The binder covered a largely hydrophobic surface on the autoproteolytic subunit of translesion DNA polymerase V from Enterobacteriaceae, running from a helical stretch near the N-terminus across a β-sheet to its exposed strand edges. The 65-residue minibinder met this surface with three helices and a short C-terminal strand. All structures were computed, and changes in binding reflect how a structure prediction model rated each interface, not measurements.

Target sequence: MTTSAFPSPATDYIEDAIDLVSSLIAHPSATYVMRASSDAMCEAAILPGSLLLVDTSLQPGDGDIVVARLLSGFMVKRLRLRPYPQLVADNPAYPAIRIEEEEGAHIVGVVTTVITLPPRHHVRAR

Starting binder: LIRFFRYLMRPAEQGWTLKDLKRYLREQFGLSKDQARVVAQIAFALAEEAGLVPYSDEYGVPDVD

The first mutant, R3V/V61A, shortened binder Arg3, which lay against target Tyr13, and Val61, a loop residue resting on target Val33, Met34 and Arg35. It ranked about level with the start and was set aside. Val3 still met Tyr13, while Ala61 reached only Val33, suggesting that the loop's wider contact was dispensable.

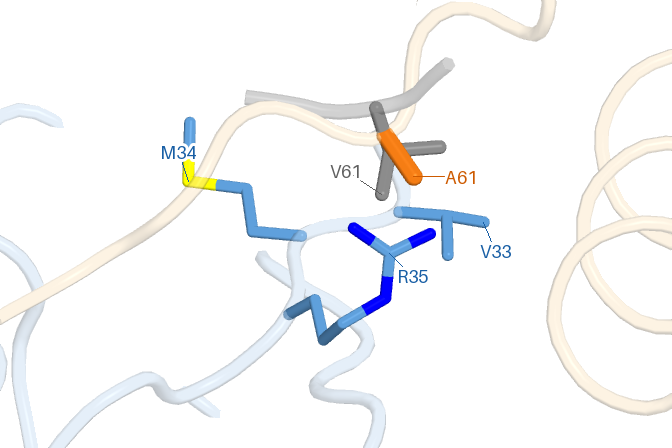
V61A beside target Val33, Met34 and Arg35, with the old side chain gray, the new one orange and target residues blue. In every panel, a dashed line is a polar contact in that particular model; the description keeps to bonds found in a majority of the models.

F5L/R23E changed positions in the first and second helices that had no steady target contact. The modelled interaction was essentially unchanged, and the start remained the running best. Neither new side chain engaged the target.

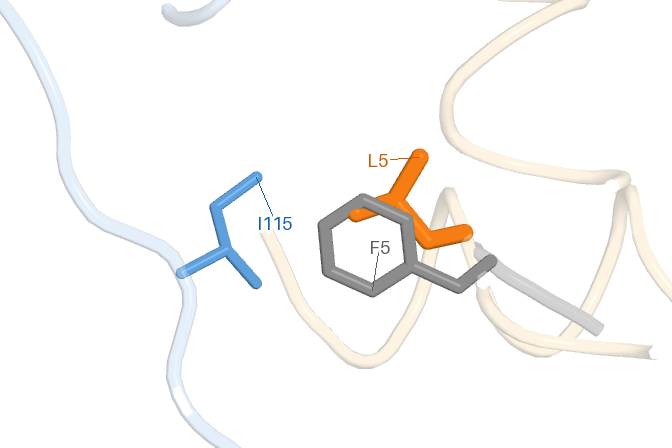
F5L, shown with target Ile115.

P11L/P62K replaced Pro11, which had no regular partner, and Pro62, which touched target Met34 and Phe74 and paired with the Arg35 backbone. A predicted gain made this the running best. Leu11 stayed off the target, Lys62 kept the pairing and Phe74, and binder Tyr55 settled against Arg35. Removing prolines may have favored regular helix and strand geometry, though neither replacement was tested alone.

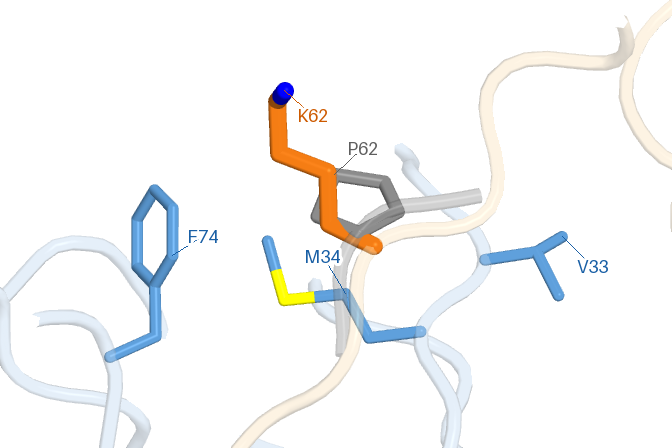
P62K with target Val33, Met34 and Phe74.

In the third helix, A45G/A50L altered Ala45, which touched target Leu51, and Ala50, which touched nothing consistently. The mutant outperformed the running best in silico and was carried forward. The Gly45 backbone hydrogen-bonded to target Arg35, and Leu50 reached target Leu117. The smaller residue at 45 may have given Arg35 better access to the helix, but this pair could not apportion the credit.

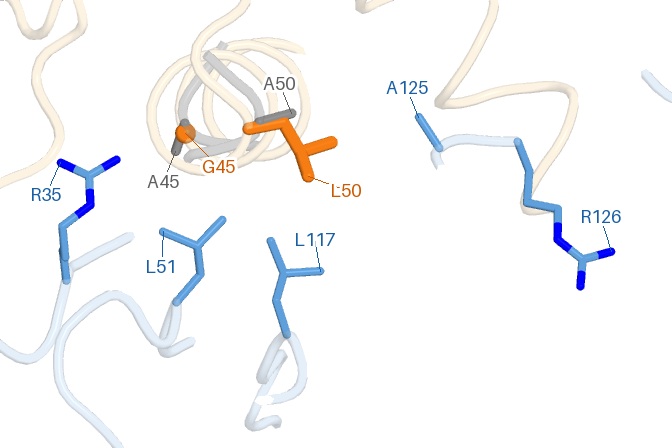
A45G/A50L with target Arg35, Leu51 and Leu117.

R6Y/V64Y put tyrosine in place of the noncontacting Arg6 and of Val64, which nestled among target Met34, Phe74, Met75 and Val76. The predicted loss was large, and both were dropped. Tyr6 found no partner, while Tyr64 kept the backbone bonds to target Arg35 and Ser37 but lost Met75 and Val76. The ring was probably too big for the valine's niche.

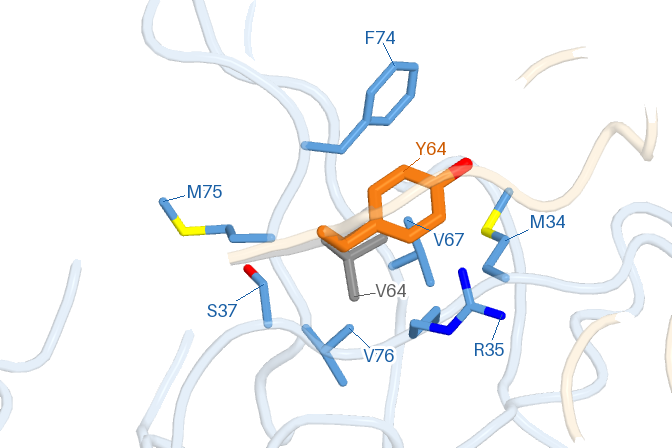
V64Y among target Met34, Val67, Phe74, Met75 and Val76.

Y7D/D65N changed Tyr7, by then without a steady contact, and Asp65, which touched target Met75 and made backbone hydrogen bonds with Ser38 and Phe74. It ranked higher and became the running best. Asp7 hydrogen-bonded to target Tyr13, while Asn65 bonded to Ser37 and paired with the backbones of both Phe74 and Val76. Fuller strand pairing, the new bond from the first helix, or both could account for the gain.

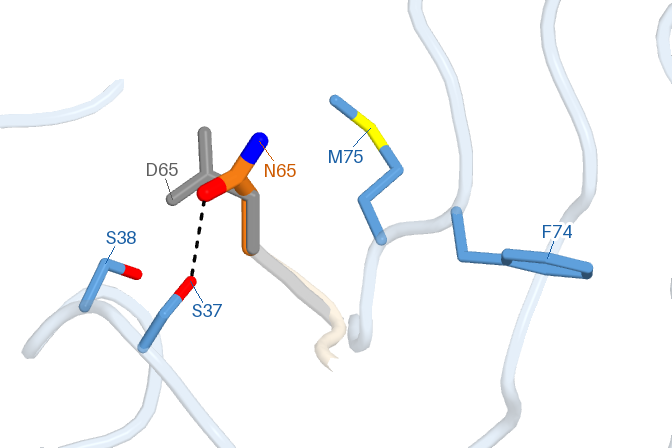
D65N with target Ser37, Ser38, Phe74 and Met75.

D20E/K62L involved Asp20, away from the interface, and Lys62, which leaned on target Phe74 and paired with Arg35. The ranking hardly moved, so neither was kept. Glu20 remained free, and Leu62 traded Phe74 for Met34 with the pairing intact. The backbone seemed to matter more here than the charge.

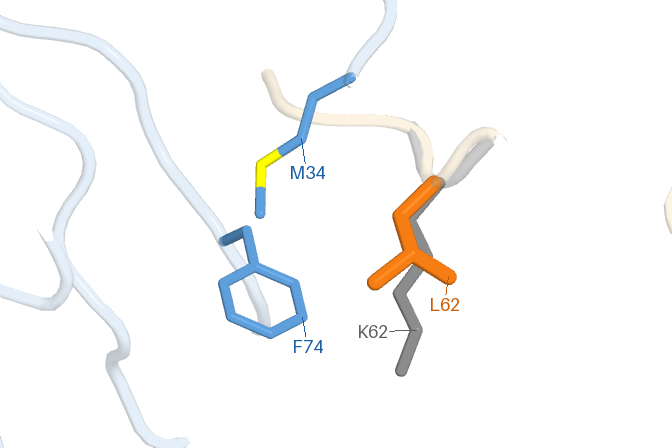
K62L beside target Met34 and Phe74.

F4A/K62T removed the Phe4 ring from target Tyr13 and Ala17 and again replaced Lys62 beside Phe74. It was computed to be unfavorable and was discarded. Ala4 touched target Ile14 instead, and binder Asp7 lost its bond to Tyr13. Because Thr62 kept the lysine's contacts and added backbone pairing with Val33, the missing ring was the likelier cause, though it was not isolated.

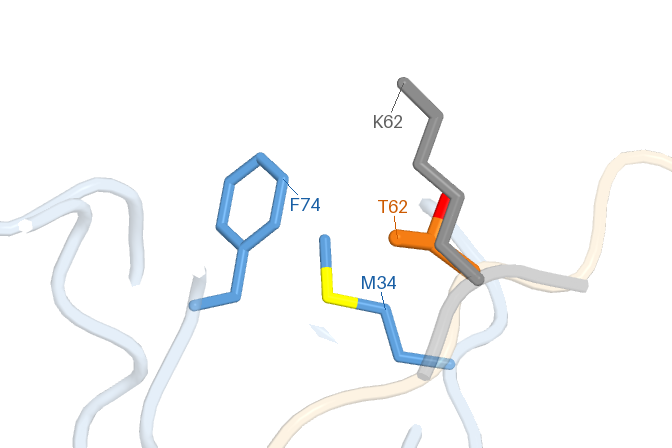
K62T beside target Met34 and Phe74.

R3W/L50W placed tryptophans at Arg3, next to target Tyr13, and Leu50, next to target Leu117. With no clear predicted gain or loss, the running best stood. Trp3 only grazed Tyr13 and Trp50 still lay on Leu117, so the extra bulk apparently found little more to cover.

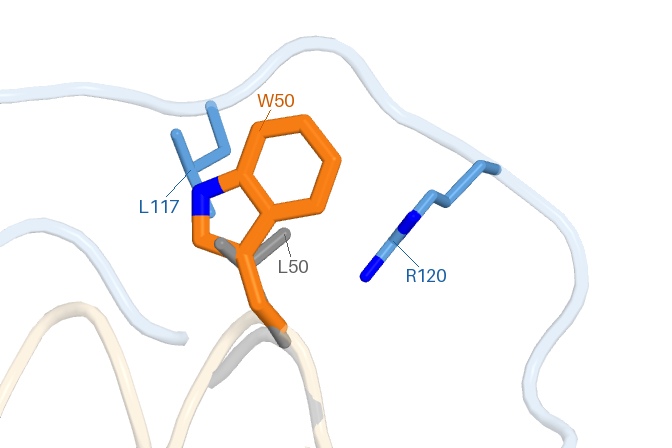
L50W with target Leu117 and Arg120.

E49N/L50K replaced Glu49, which formed a salt bridge with target Arg35 and touched Gly49, along with Leu50 on target Leu117. The result was computed to be about neutral and was not retained. Asn49 hydrogen-bonded to Arg35 and the target Gly49 backbone, plausibly compensating for the salt bridge, while Lys50 maintained contact with Leu117.

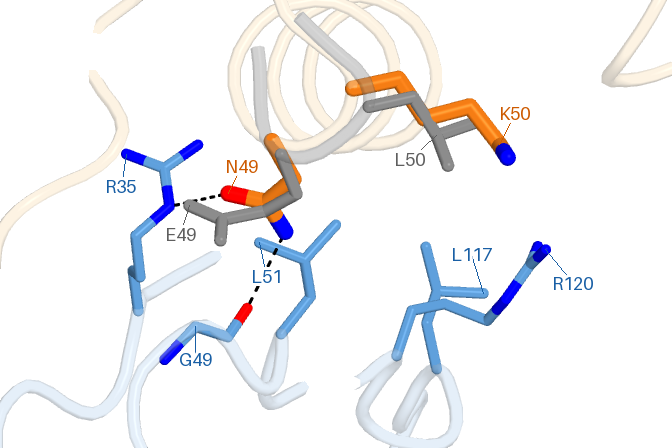
E49N/L50K with target Arg35, Gly49, Leu51 and Leu117.

L11M/V64P changed Leu11, which just brushed target Phe6, and Val64, which filled its hydrophobic niche while pairing with target Arg35 and Ser37. The modelled interaction became far weaker, and the mutant was rejected. Met11 had no steady contact, Pro64 retained only Phe74, and binder Asn65 lost its pairing with Val76. Proline lacks an amide hydrogen and constrains the backbone, which probably disrupted the strand.

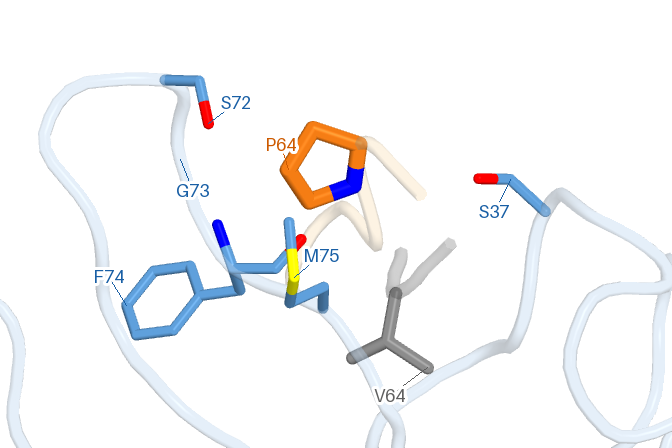
V64P, with the old binder laid onto the new pose, near target Ser37, Phe74 and Met75.

L50A/Y55R altered Leu50, on target Leu117, and the loop residue Tyr55, on target Arg35. It ranked alongside the running best without displacing it. Ala50 scarcely reached Leu117, and Arg55 stayed against Arg35 despite their like charges. Both positions appeared tolerant, perhaps because they lay at the rim of the interface.

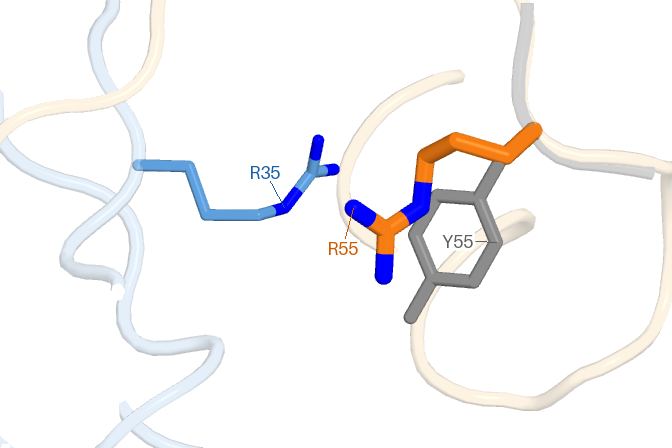
Y55R beside target Arg35.

D34I/N65L replaced Asp34, which rested on target Pro28 and Ser29, and Asn65, which bonded to Ser37, Phe74 and Val76. This mutant underperformed in silico and was dropped. Ile34 kept the same neighbors, but binder Arg37 lost its hydrogen bond to Pro28. Leu65 made backbone bonds with Phe74 and Ser38 while losing Ser37 and Val76. Either disturbance could have contributed.

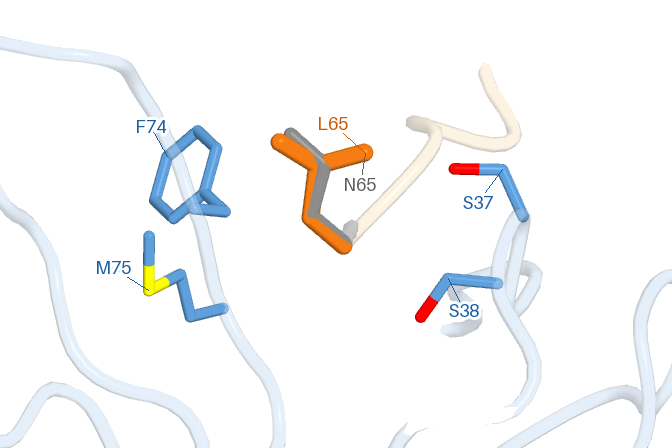
N65L with target Ser37, Ser38, Phe74 and Met75.

L31W/V61I enlarged two loop residues, Leu31 on target Val21 and Val61 on target Val33, Met34 and Arg35. Predicted binding stayed much the same, and neither was adopted. Ile61 matched the valine's contacts, while Trp31 spread onto target Ala17 and Ile18. That addition may have been offset as binder Phe29 lost Pro9 and Tyr13.

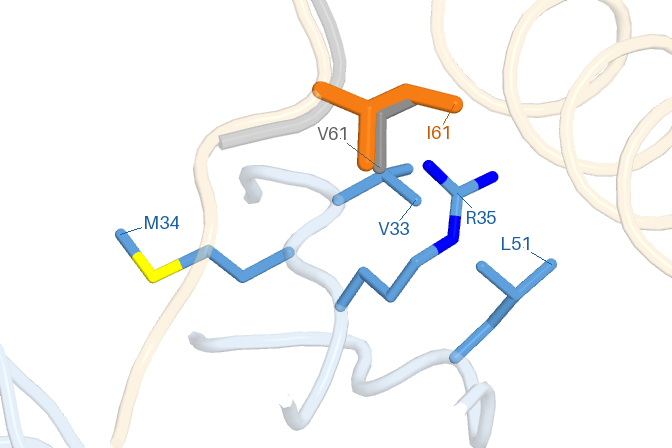
V61I with target Val33, Met34, Arg35 and Leu51.

F5L/V38I changed Phe5, which now touched target Leu20, and Val38, which sat on target Ile25 and Thr31. It performed about as well as the running best in silico and was left behind. Leu5 fell out of contact, whereas Ile38 added target Pro28 and Val33. The effects may have cancelled, or both may have been small.

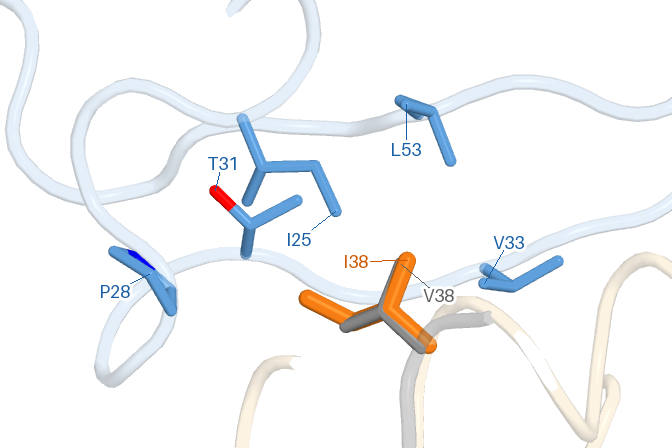
V38I among target Ile25, Pro28, Thr31 and Val33.

F29L/E49M replaced Phe29, which spanned target Pro9, Tyr13, Ile14 and Ala17, and Glu49, a salt-bridge partner of target Arg35. A predicted loss ruled it out. Leu29 no longer reached Ala17, and Met49 turned to target Ser50, Leu51 and Leu117, while binder Leu46 lost Leu117. Unlike the earlier asparagine, methionine offered Arg35 no polar partner, a plausible cost alongside the reduced packing at 29.

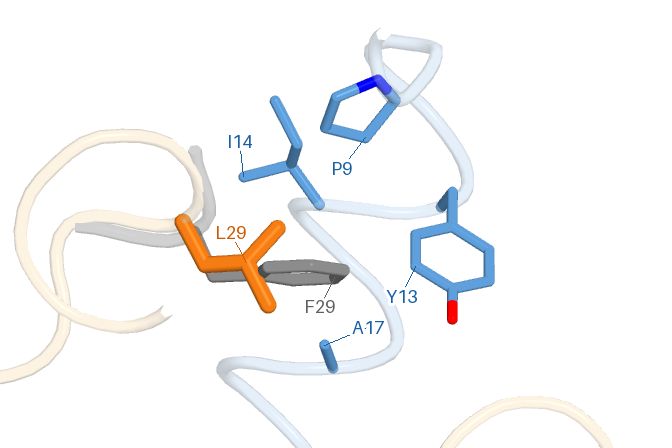
F29L with target Pro9, Tyr13, Ile14 and Ala17.

D20E/L50A combined a change at the noncontacting Asp20 with trimming of Leu50 on target Leu117. The modelled interaction held steady, and the running best was retained. Glu20 stayed clear of the target and Ala50 made only glancing contacts. The leucine thus seemed dispensable, pointing indirectly to Gly45 as the source of their earlier joint gain.

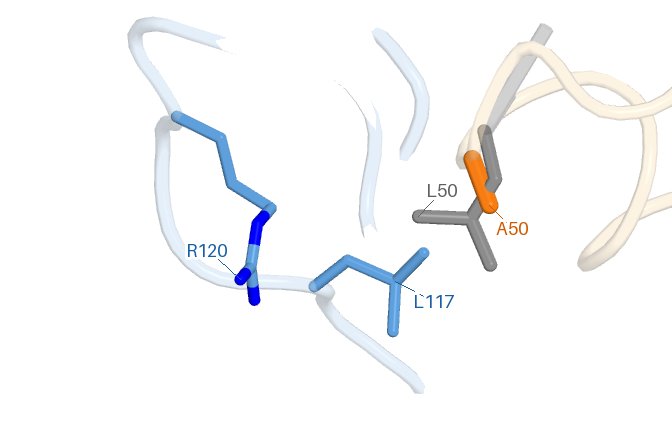
L50A with target Leu117 and Arg120.

R3G/N65V removed the Arg3 side chain from target Tyr13 and replaced Asn65, bonded to Ser37, Phe74 and Val76. It ranked about the same and was not carried forward. Gly3 only skimmed Tyr13, and Val65 lost Ser37 but kept the pairing with Phe74 and Val76. This suggested that backbone pairing, which suits a strand-forming residue like valine, mattered more than the Ser37 bond.

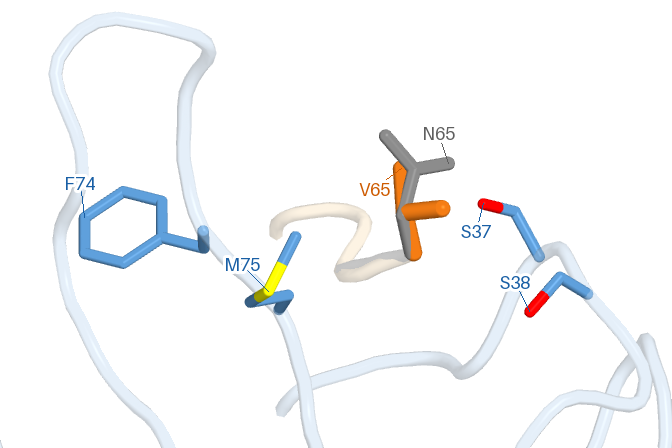
N65V with target Ser37, Ser38, Phe74 and Met75.

V39W/L46K altered the third helix at Val39, against target Val21, and Leu46, against target Leu51 and Leu117. It ranked far lower and was rejected. Trp39 added target Leu20, Leu24 and Ile25, but Lys46 lost Leu51, and the other helices shed contacts. A charge on the hydrophobic sheet, crowding by tryptophan, or both may have been responsible.

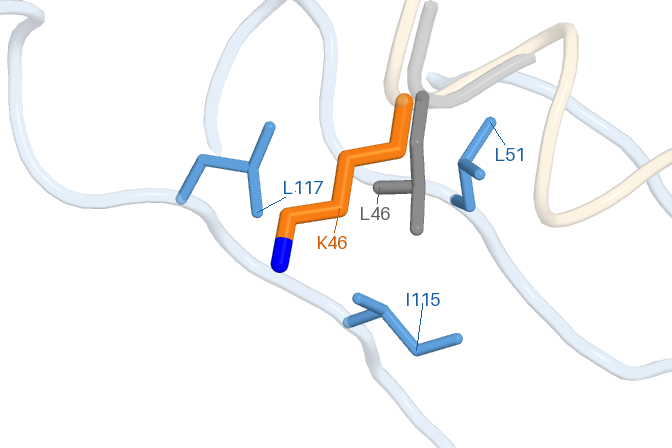
L46K with target Leu51, Ile115 and Leu117.

The best design overall carried Y7D/P11L/A45G/A50L/P62K/D65N. It ranked far above the start, and its interface was predicted with confidence.

Final binder: LIRFFRDLMRLAEQGWTLKDLKRYLREQFGLSKDQARVVAQIAFGLAEELGLVPYSDEYGVKDVN

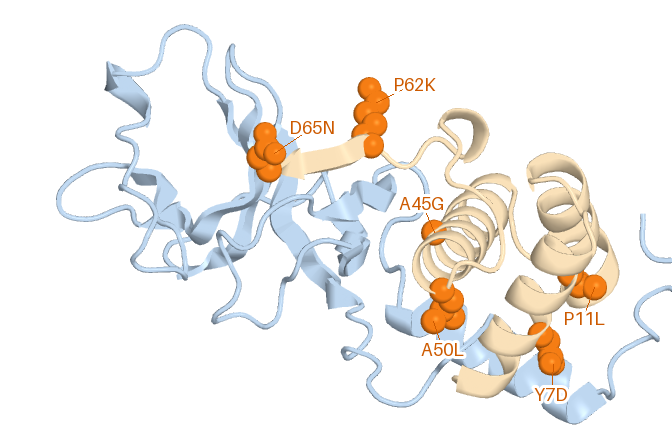
The final complex, with the target pale blue, the binder pale orange and side chains that differ from the start as orange spheres.

The predictions favored a binder whose C-terminal strand paired with the backbones of target Arg35, Ser37, Phe74 and Val76. Binder position 64 was best served by a compact hydrophobic residue, valine, whereas 62 accepted lysine or leucine and 65 accepted asparagine or valine. On the third helix, they favored modest hydrophobic side chains at 38, 39 and 46, probably glycine at 45, and a residue at 49 able to bond with target Arg35. Aromatic residues at 4 and 29 appeared to suit the target helix around Tyr13 and Ala17, with binder Asp7 supplying a hydrogen bond. Binder positions 3, 20, 50 and 61 were permissive, and extra bulk there brought no predicted gain. Although each came paired with another replacement, the changes most clearly disfavored were tyrosine or proline at 64, and tryptophan at 39 together with lysine at 46.